# Fitting a nanobody to a LytTR-type domain

A tyrosine, with its broad ring and hydrogen-bonding hydroxyl, sits in a helix near the C-terminus of this target, an HTH LytTR-type domain-containing protein from Kordia. The site around it also includes loops and a short strand.

Target sequence: MKIKRETKSYRQGVLNSDKHIRLGAKHKGAYILKENINYIEANECYTWFHLINGKRFLSCKPIGYYEDELSGNGFLRIHRSYLINLSNLKLYERKYRLVHLKGEITLPVSYRKNNTFSKYLQSA

Starting nanobody: QVQLQESGGGLEQPGGSLRLSCATSGVSGTIFLIGWYRQAPGKQRELVATFIGIGSIKYADFVEGRFTISRDNAKNTVYLQMNGLRPEDTAVYYCHAKALGSESGRVSEYWGQGTQVTVSS

Computed backbone of the complex, before any changes:
């Protein structure tokens, strides 16, 4: 049995958009499972997607675009440069405005965002 | 310390309904993520539905609008209303939570013991 995965799956292009996010140009971009994203980082006009496994993918769209696209999926903007996946939170040091995520990742929470972030975690 | 107690599982016919309950107790921190996973025989545990923070609810694609997650904060209970049940929904359903320690800031993860849902003709 031979698998012609690359031509059929991507030509059909029908990945479940609720589970995936598309990075890059249409028809040639990567499809990433939202659950595999650890955090998202602004890089000037581009955006890095950092996966739990340590791989990263670059997108030509700004981080604000993805903040809007991921806003119902448990991603939260904690800094002008960082959007994090709350499912991966390991530790929040409110006093020092730091979050620790899976993979020994430590990121700053901006002064402006710190109270909002703390309140968001208390809603459950 | 935190205890998650599931109930409401059982045997149902295709097209039927069940309501699962997850009562939480022993909370010394803040639960910021709570919901449901399931595990069918021979398969990996998979998300069904979960609350995340203030305003996010996630549903697995296979739910297809048939299940609804809800909560009653006065009772410290999260519910999964399961309608339109199918044989492939047969699994052990687990309550799952993540809590942030109020002083430590450390996230702890908790699982219930599970409740069996069986759907057969």
């Amino acid at each position: 049995m031979k698998i012609k995965r690359e031509t059929k799956s991507y030509r059909q292009g029908v990945l479940n958009s609720d589970k995936h996010i598309r990075l890059g140009a249409k028809h040639k971009g990567a499809y990433i499972l939202k659950e595999n994203i650890n955090y998202i980082e602004a890089n000037e006009c581009y955006t890095w997607f950092h996966l739990i496994n340590g791989k990263r993918f670059l997108s030509c769209k700004p981080i604000g675009y993805y903040e809007d696209e991921l806003s119902g999926n448990g991603f939260l903007r904690i800094h002008r440069s960082y959007l994090i996946n709350l499912s991966n939170l390991k530790l929040y040091e409110r006093k020092y405005r730091l979050v620790h995520l899976k993979g020994e990742i430590t990121l700053p929470v901006s002064y402006r965002k710190n109270n909002t972030f703390s309140k968001y975690l208390q809603s459950a | 310390q935190v205890q998650l107690q599931e109930s409401g599982g059982g045997l149902e016919q295709p097209g039927g309904s069940l309501r699962l309950s997850c009562a939480t107790s022993g909370v010394s921190g803040t639960i910021f993520l709570i919901g449901w996973y399931r595990q069918a025989p021979g398969k990996q545990r998979e998300l069904v539905a979960t609350f995340i923070g203030i305003g996010s609810i996630k549903y697995a694609d296979f739910v297809e609008g048939r299940f609804t997650i809800s909560r009653d904060n006065a009772k410290n209970t999260v519910y999964l209303q399961m309608n339109g049940l199918r044989p492939e929904d047969t699994a052990v359903y687990y309550c799952h939570a993540k809590a942030l320690g109020s002083e430590s800031g450390r996230v702890s993860e908790y699982w219930g013991q599970g409740t069996q849902v069986t759907v057969s003709s």

All structures here were predicted, and every binding verdict was computed from their interfaces rather than measured. Numbering runs sequentially along each chain, without an antibody scheme. Each candidate was built from and compared with the parent, the best design up to that point. Edited residues always belong to the binder.

## Candidate 1

The first candidate had tryptophan in place of Ser56 (CDR2), which hydrogen-bonded to target Tyr120, and methionine in place of Leu100 (CDR3), which lay against target Tyr92 and Leu121. The modelled interface deteriorated sharply. Met100 kept those partners, but Trp56 traded the hydrogen bond for packing against target Ser71, Gly74 and Tyr120, and the binder shifted. The ring may have been too bulky, though neither edit was tested alone.

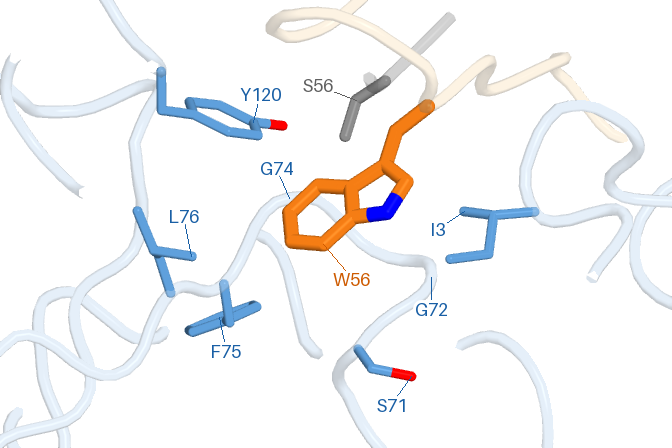
Tryptophan in place of Ser56 near target Ser71, Gly74 and Tyr120, with the old side chain gray, the new one orange and target residues blue. Here and below, any dashes link polar atoms that lie close in one sampled model; some don't hold up in repeat predictions, and the text doesn't count them.

## Candidate 2

Valine in place of Arg106 changed a CDR3 residue that only grazed target Lys90 and Leu91. Predicted binding was essentially unchanged, and the parent stayed. Val106 rested on target Leu91, apparently a peripheral contact.

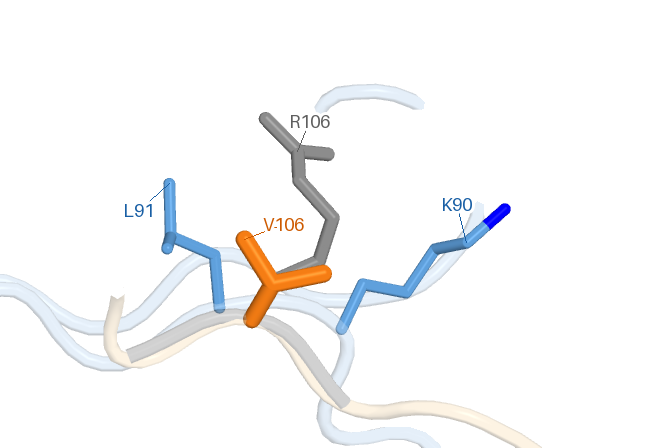
Valine in place of Arg106, beside target Lys90 and Leu91.

## Candidate 3

Next came valine in place of Ile54, a CDR2 residue packed against target Tyr120. The modelled interaction got stronger, making this the new parent. Val54 kept that packing, reached target Ser123 and hydrogen-bonded to Tyr120 through its backbone. A shorter side chain probably let the loop settle closer.

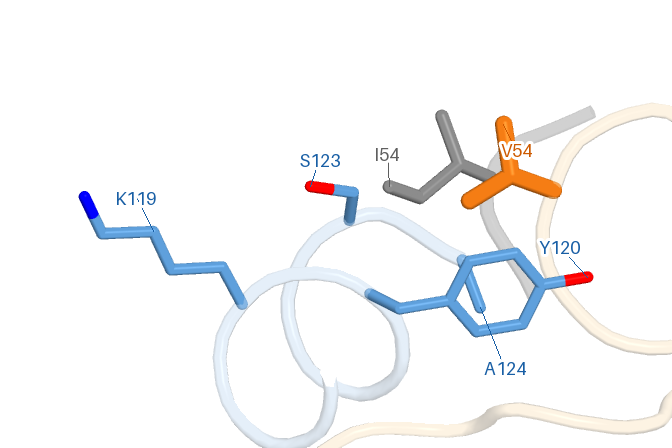
Valine in place of Ile54, with target Tyr120 and Ser123.

## Candidate 4

Leucine in place of Val54, the contact with target Tyr120 and Ser123, accompanied tyrosine in place of Lys98 (CDR3), which hydrogen-bonded to the backbone of target Ser87. The pair was expected to reduce affinity greatly. Tyr98 preserved its bond, but Leu54 lacked the backbone bond to Tyr120. Binder Ile52 also left target Leu86, and binder Tyr59 lost its bond to target Lys19, suggesting a wider disturbance.

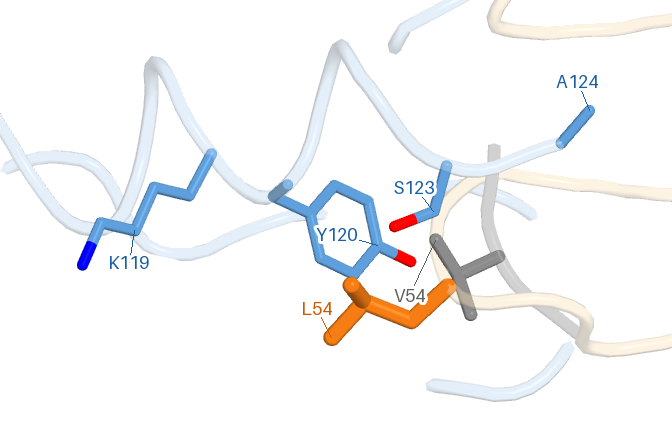
Leucine in place of Val54, near target Lys119, Tyr120 and Ser123.

## Candidate 5

Leucine in place of Val54 was then tried alone, against the same target Tyr120 and Ser123. It was expected to be a weaker binder. The packing survived but the backbone bond again disappeared, a plausible cause. Since this decline was smaller than candidate 4's, Tyr98 had probably added to that loss.

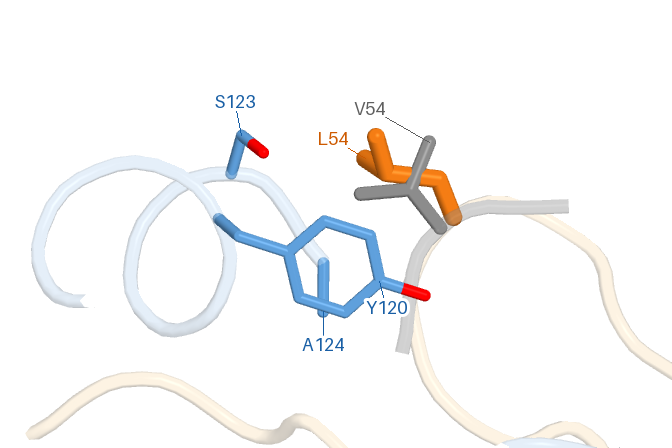
Leucine in place of Val54, with target Tyr120, Ser123 and Ala124.

## Candidate 6

This candidate carried aspartate in place of Leu33 (CDR1), which touched target Ser87, and lysine in place of Gly105 (CDR3), which bonded backbone to backbone with target Tyr92. The modelled interaction got much weaker, and no reliable binding arrangement emerged. Burying a charge or losing glycine's flexibility could each be costly, but no contacts were available to check.

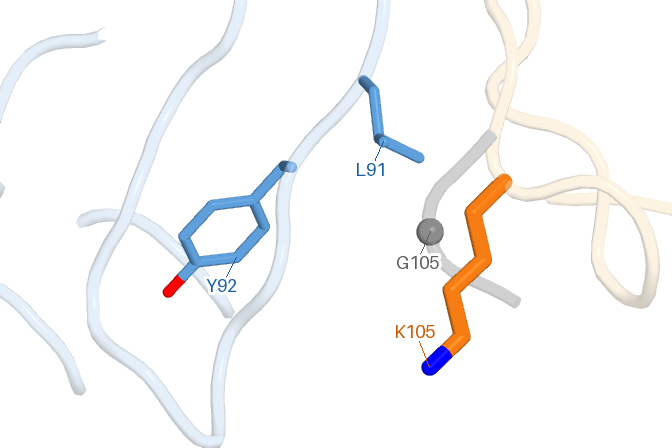
Lysine in place of Gly105, near target Leu91 and Tyr92.

## Candidate 7

Isoleucine in place of Val54 restored the original residue beside target Tyr120, while histidine in place of Lys98 altered the hydrogen-bond partner of target Ser87. The modelled interface deteriorated. Both residues packed without those hydrogen bonds, and binder Asp61 came near the like-charged target Asp18. Isoleucine had already fared worse than valine, so histidine's share was unclear.

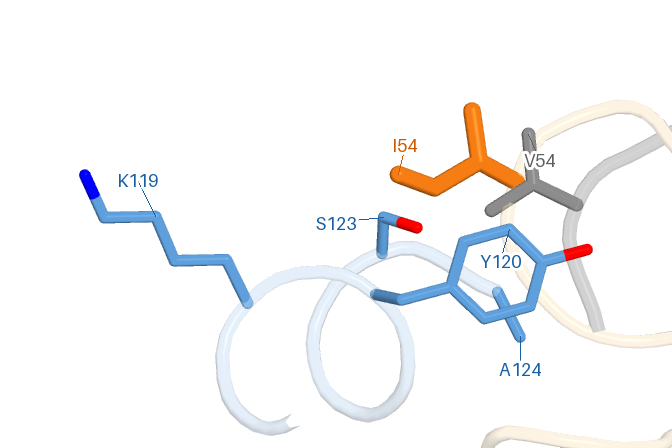
Isoleucine in place of Val54, beside target Tyr120 and Ser123.

## Candidate 8

Tyrosine in place of Thr30 (CDR1), which met target Gln122, came with tryptophan in place of Val107 (CDR3). That valine lay against target Leu89 and Lys90 and paired its backbone with Lys90. A far weaker binder was predicted, and the complex could not be modelled with confidence. Either large ring might have obstructed docking.

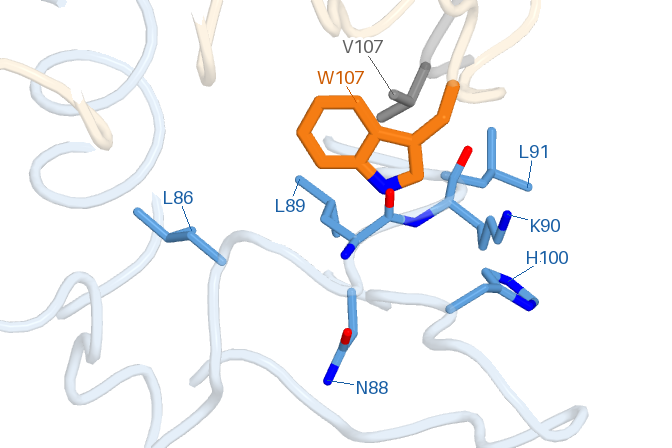
Tryptophan in place of Val107, overlaid on the parent's pose near target Leu89, Lys90 and Leu91.

## Candidate 9

Glycine in place of Val54 removed the side chain facing target Tyr120, and leucine in place of Val107 enlarged the one against target Leu89 and Lys90. Together they were expected to reduce affinity severely. The binder moved, and Gly54 bonded to the backbone of target Gln122. Leu107 still packed, but the backbone bonds from binder positions 105 and 107 to target Tyr92 and Lys90 vanished. New polar contacts elsewhere apparently could not compensate.

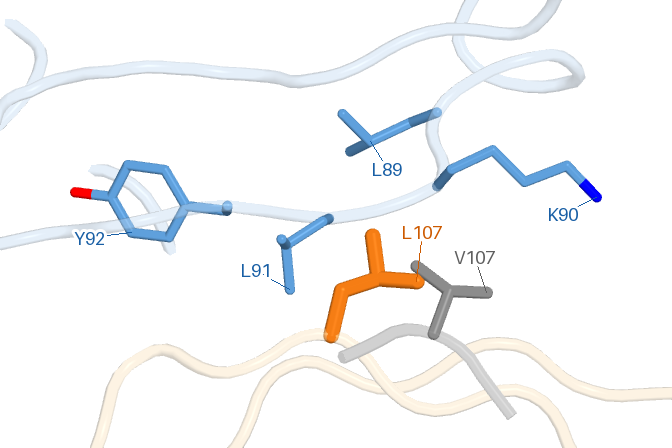
Leucine in place of Val107, along target Leu89 to Tyr92.

## Candidate 10

Isoleucine in place of Leu33, next to target Ser87, was combined with aspartate in place of Gly55, a CDR2 residue without a consistent target partner. The modelled interface improved, and both edits entered the parent. Ile33 stayed against Ser87, while Asp55 hydrogen-bonded to target Tyr120. A carboxylate suits a tyrosine hydroxyl, though the gain could not be assigned to either edit.

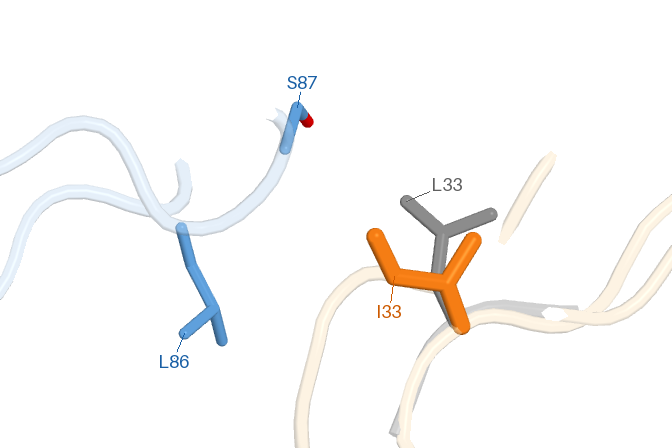
Isoleucine in place of Leu33, with target Leu86 and Ser87.

## Candidate 11

Leucine in place of Val54 returned on this parent, where the valine touched target Tyr120, Ser123 and Ala124. The modelled interaction held steady, so valine stayed. Unlike in candidate 5, Leu54 retained the backbone bond to Tyr120. Its cost therefore seemed to depend on the surrounding residues.

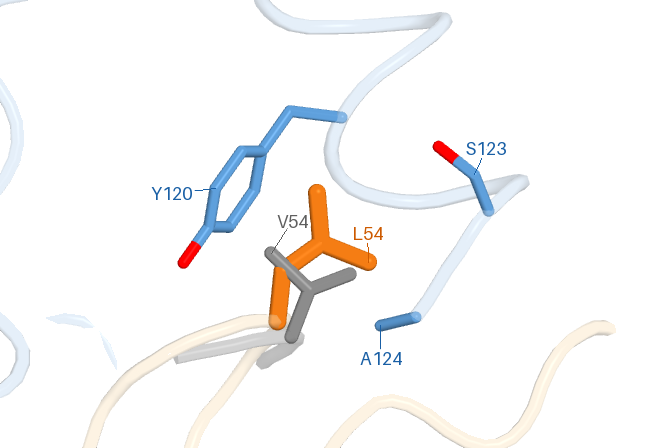
Leucine in place of Val54, facing target Tyr120, Ser123 and Ala124.

## Candidate 12

Arginine in place of Gly53 added a long side chain where CDR2 only brushed target Leu86, Tyr120 and Ala124. The modelled interaction got weaker. Arg53 hydrogen-bonded to Tyr120 and Ser123 of the target, but binder Phe32 lost target Leu86 and Leu121, and Val54 lost its backbone bond. Arginine probably displaced more useful contacts than it made.

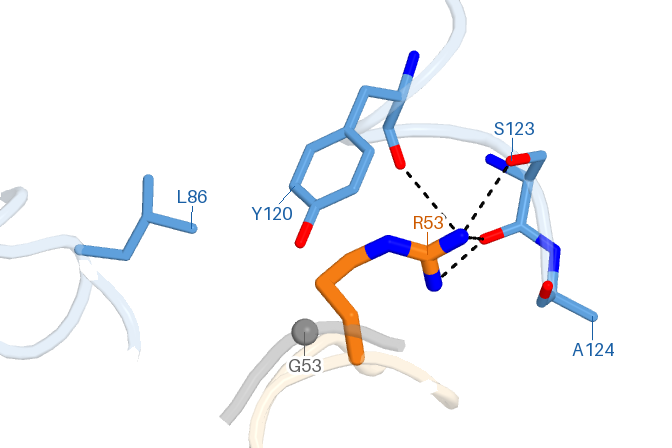
Arginine in place of Gly53, among target Leu86, Tyr120 and Ser123.

## Candidate 13

Valine in place of Gly53, which had little target contact, joined tryptophan in place of Val54, which lay along target Tyr120, Ser123 and Ala124. The result was expected to be a weaker binder. Val53 packed against Tyr120 and Ala124, Trp54 engaged only Ala124, and binder Phe32 lost target Leu86. The added bulk may have crowded the loop.

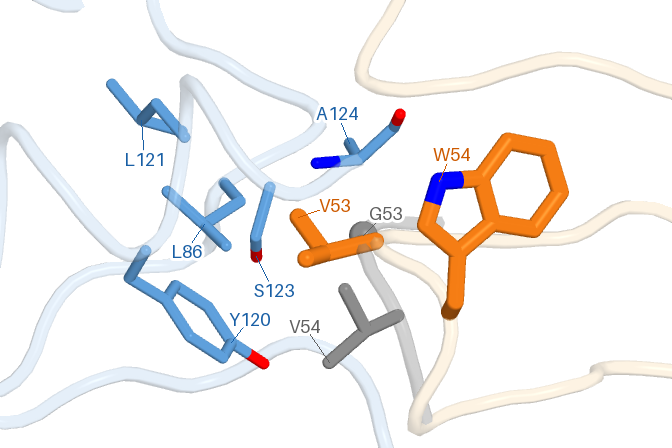
Valine in place of Gly53 and tryptophan in place of Val54, near target Tyr120 and Ala124.

## Candidate 14

Here the edits were tyrosine in place of Ile52 (CDR2), which contacted target Gly74 and Leu86, and leucine in place of Lys98, which bonded to target Ser87. They were expected to enhance affinity, and both were carried forward. Tyr52 spread across target Gly72, Asn73 and Gly74, and its backbone bonded to Tyr120, which Val54 released. Leu98 packed against Ser87, Ile33 moved to target Leu86, and binder Glu46 formed a salt bridge with target Lys19. A glycine-rich loop plausibly offers a ring a flat surface, but the edits share the credit.

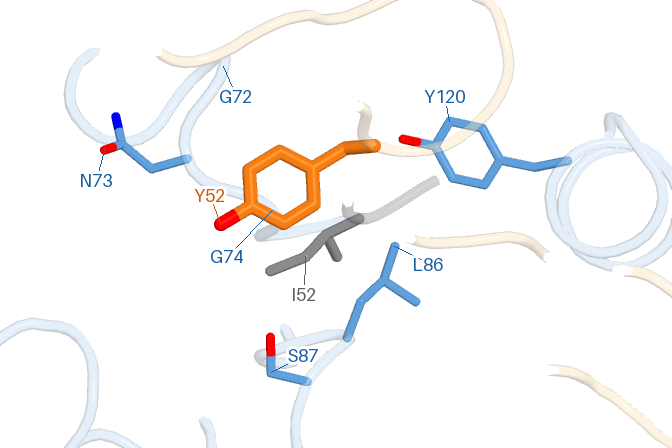
Tyrosine in place of Ile52, with target Gly72, Asn73, Gly74 and Tyr120.

## Candidate 15

Tyrosine in place of Phe32 (CDR1), which rested on target Leu121, was paired with tryptophan in place of Gly53, which skimmed target Tyr120 and Ser123. The modelled interface deteriorated greatly. Trp53 reached target Leu76, Leu86, Phe117, Tyr120 and Leu121, while Tyr32 moved to Leu86 and Leu89. The Tyr52 backbone bond and Glu46 salt bridge were lost, suggesting that the extra packing came at the expense of the existing fit.

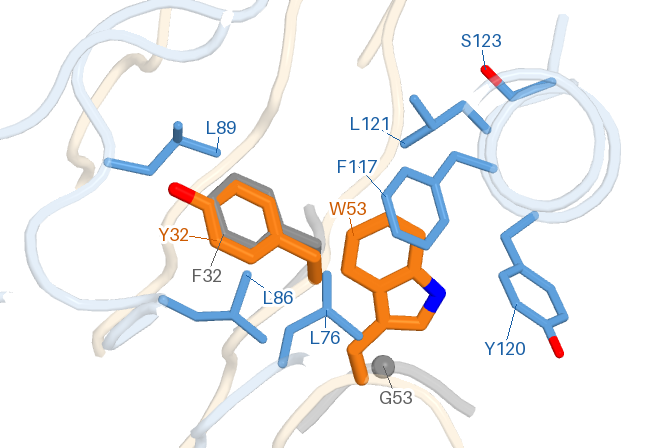
Tryptophan in place of Gly53 and tyrosine in place of Phe32, among target Leu86, Phe117, Tyr120 and Leu121.

## Candidate 16

Isoleucine in place of Val54, now bonded to target Ser123, came with glutamate in place of Val107, the partner of target Leu89 and Lys90. The modelled interaction got far weaker. The binder shifted, Ile54 turned to target Tyr120, and binder Leu100 left target Leu121. Glu107 touched Lys90 but formed neither a salt bridge nor the backbone bond. Opposite charge seemed a poor substitute for valine's fit, although isoleucine may also have contributed.

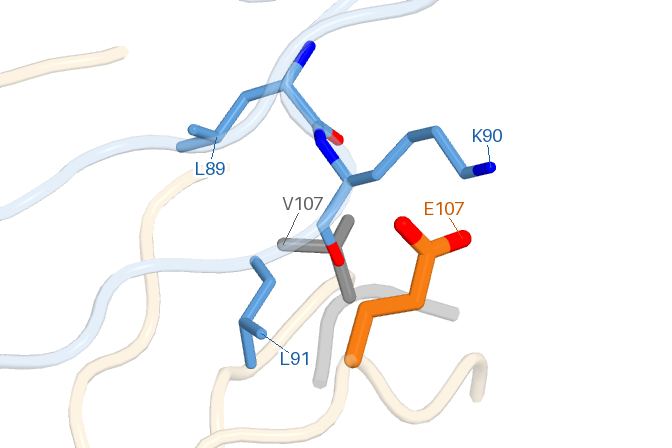
Glutamate in place of Val107, beside target Leu89, Lys90 and Leu91.

## What the target wants

Candidate 14 was the best overall, with a confidently modelled interface and an expectation of much stronger binding than the start. It accumulated Ile33, Tyr52, Val54, Asp55 and Leu98.

Final nanobody: QVQLQESGGGLEQPGGSLRLSCATSGVSGTIFIIGWYRQAPGKQRELVATFYGVDSIKYADFVEGRFTISRDNAKNTVYLQMNGLRPEDTAVYYCHALALGSESGRVSEYWGQGTQVTVSS

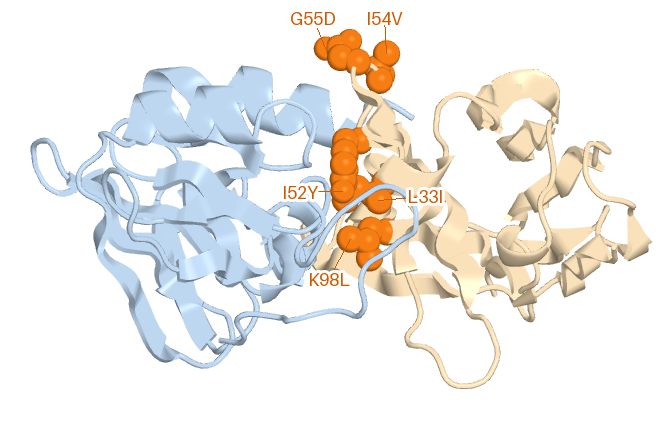
The final complex, with the target pale blue, the binder pale orange and side chains that differ from the start as orange spheres.

The predictions favor a CDR3 that pairs its backbone with target Lys90 and Tyr92, through binder Val107 and Gly105. Every candidate altering either residue fared far worse, although each carried a second edit. Nonpolar binder side chains supplied the nearby packing: Phe32 and Leu100 on target Leu121, Ile33 on Leu86, and Leu98 on Ser87.

In CDR2, the predictions favor an aromatic ring at 52 against the target's Gly72 to Gly74 loop, glycine at 53 and compact valine at 54, with backbone bonds to target Tyr120 and Ser123. Asp55 arrived in an improved candidate, though its bond to Tyr120 was not among the final contacts. Binder Glu46, Lys58 and Asp61 provided a polar edge against target Ser17 to Lys19.

The models argue against bulk at 53 and, less directly, at 56 and 107, and against new contacts gained by disrupting the backbone pairing.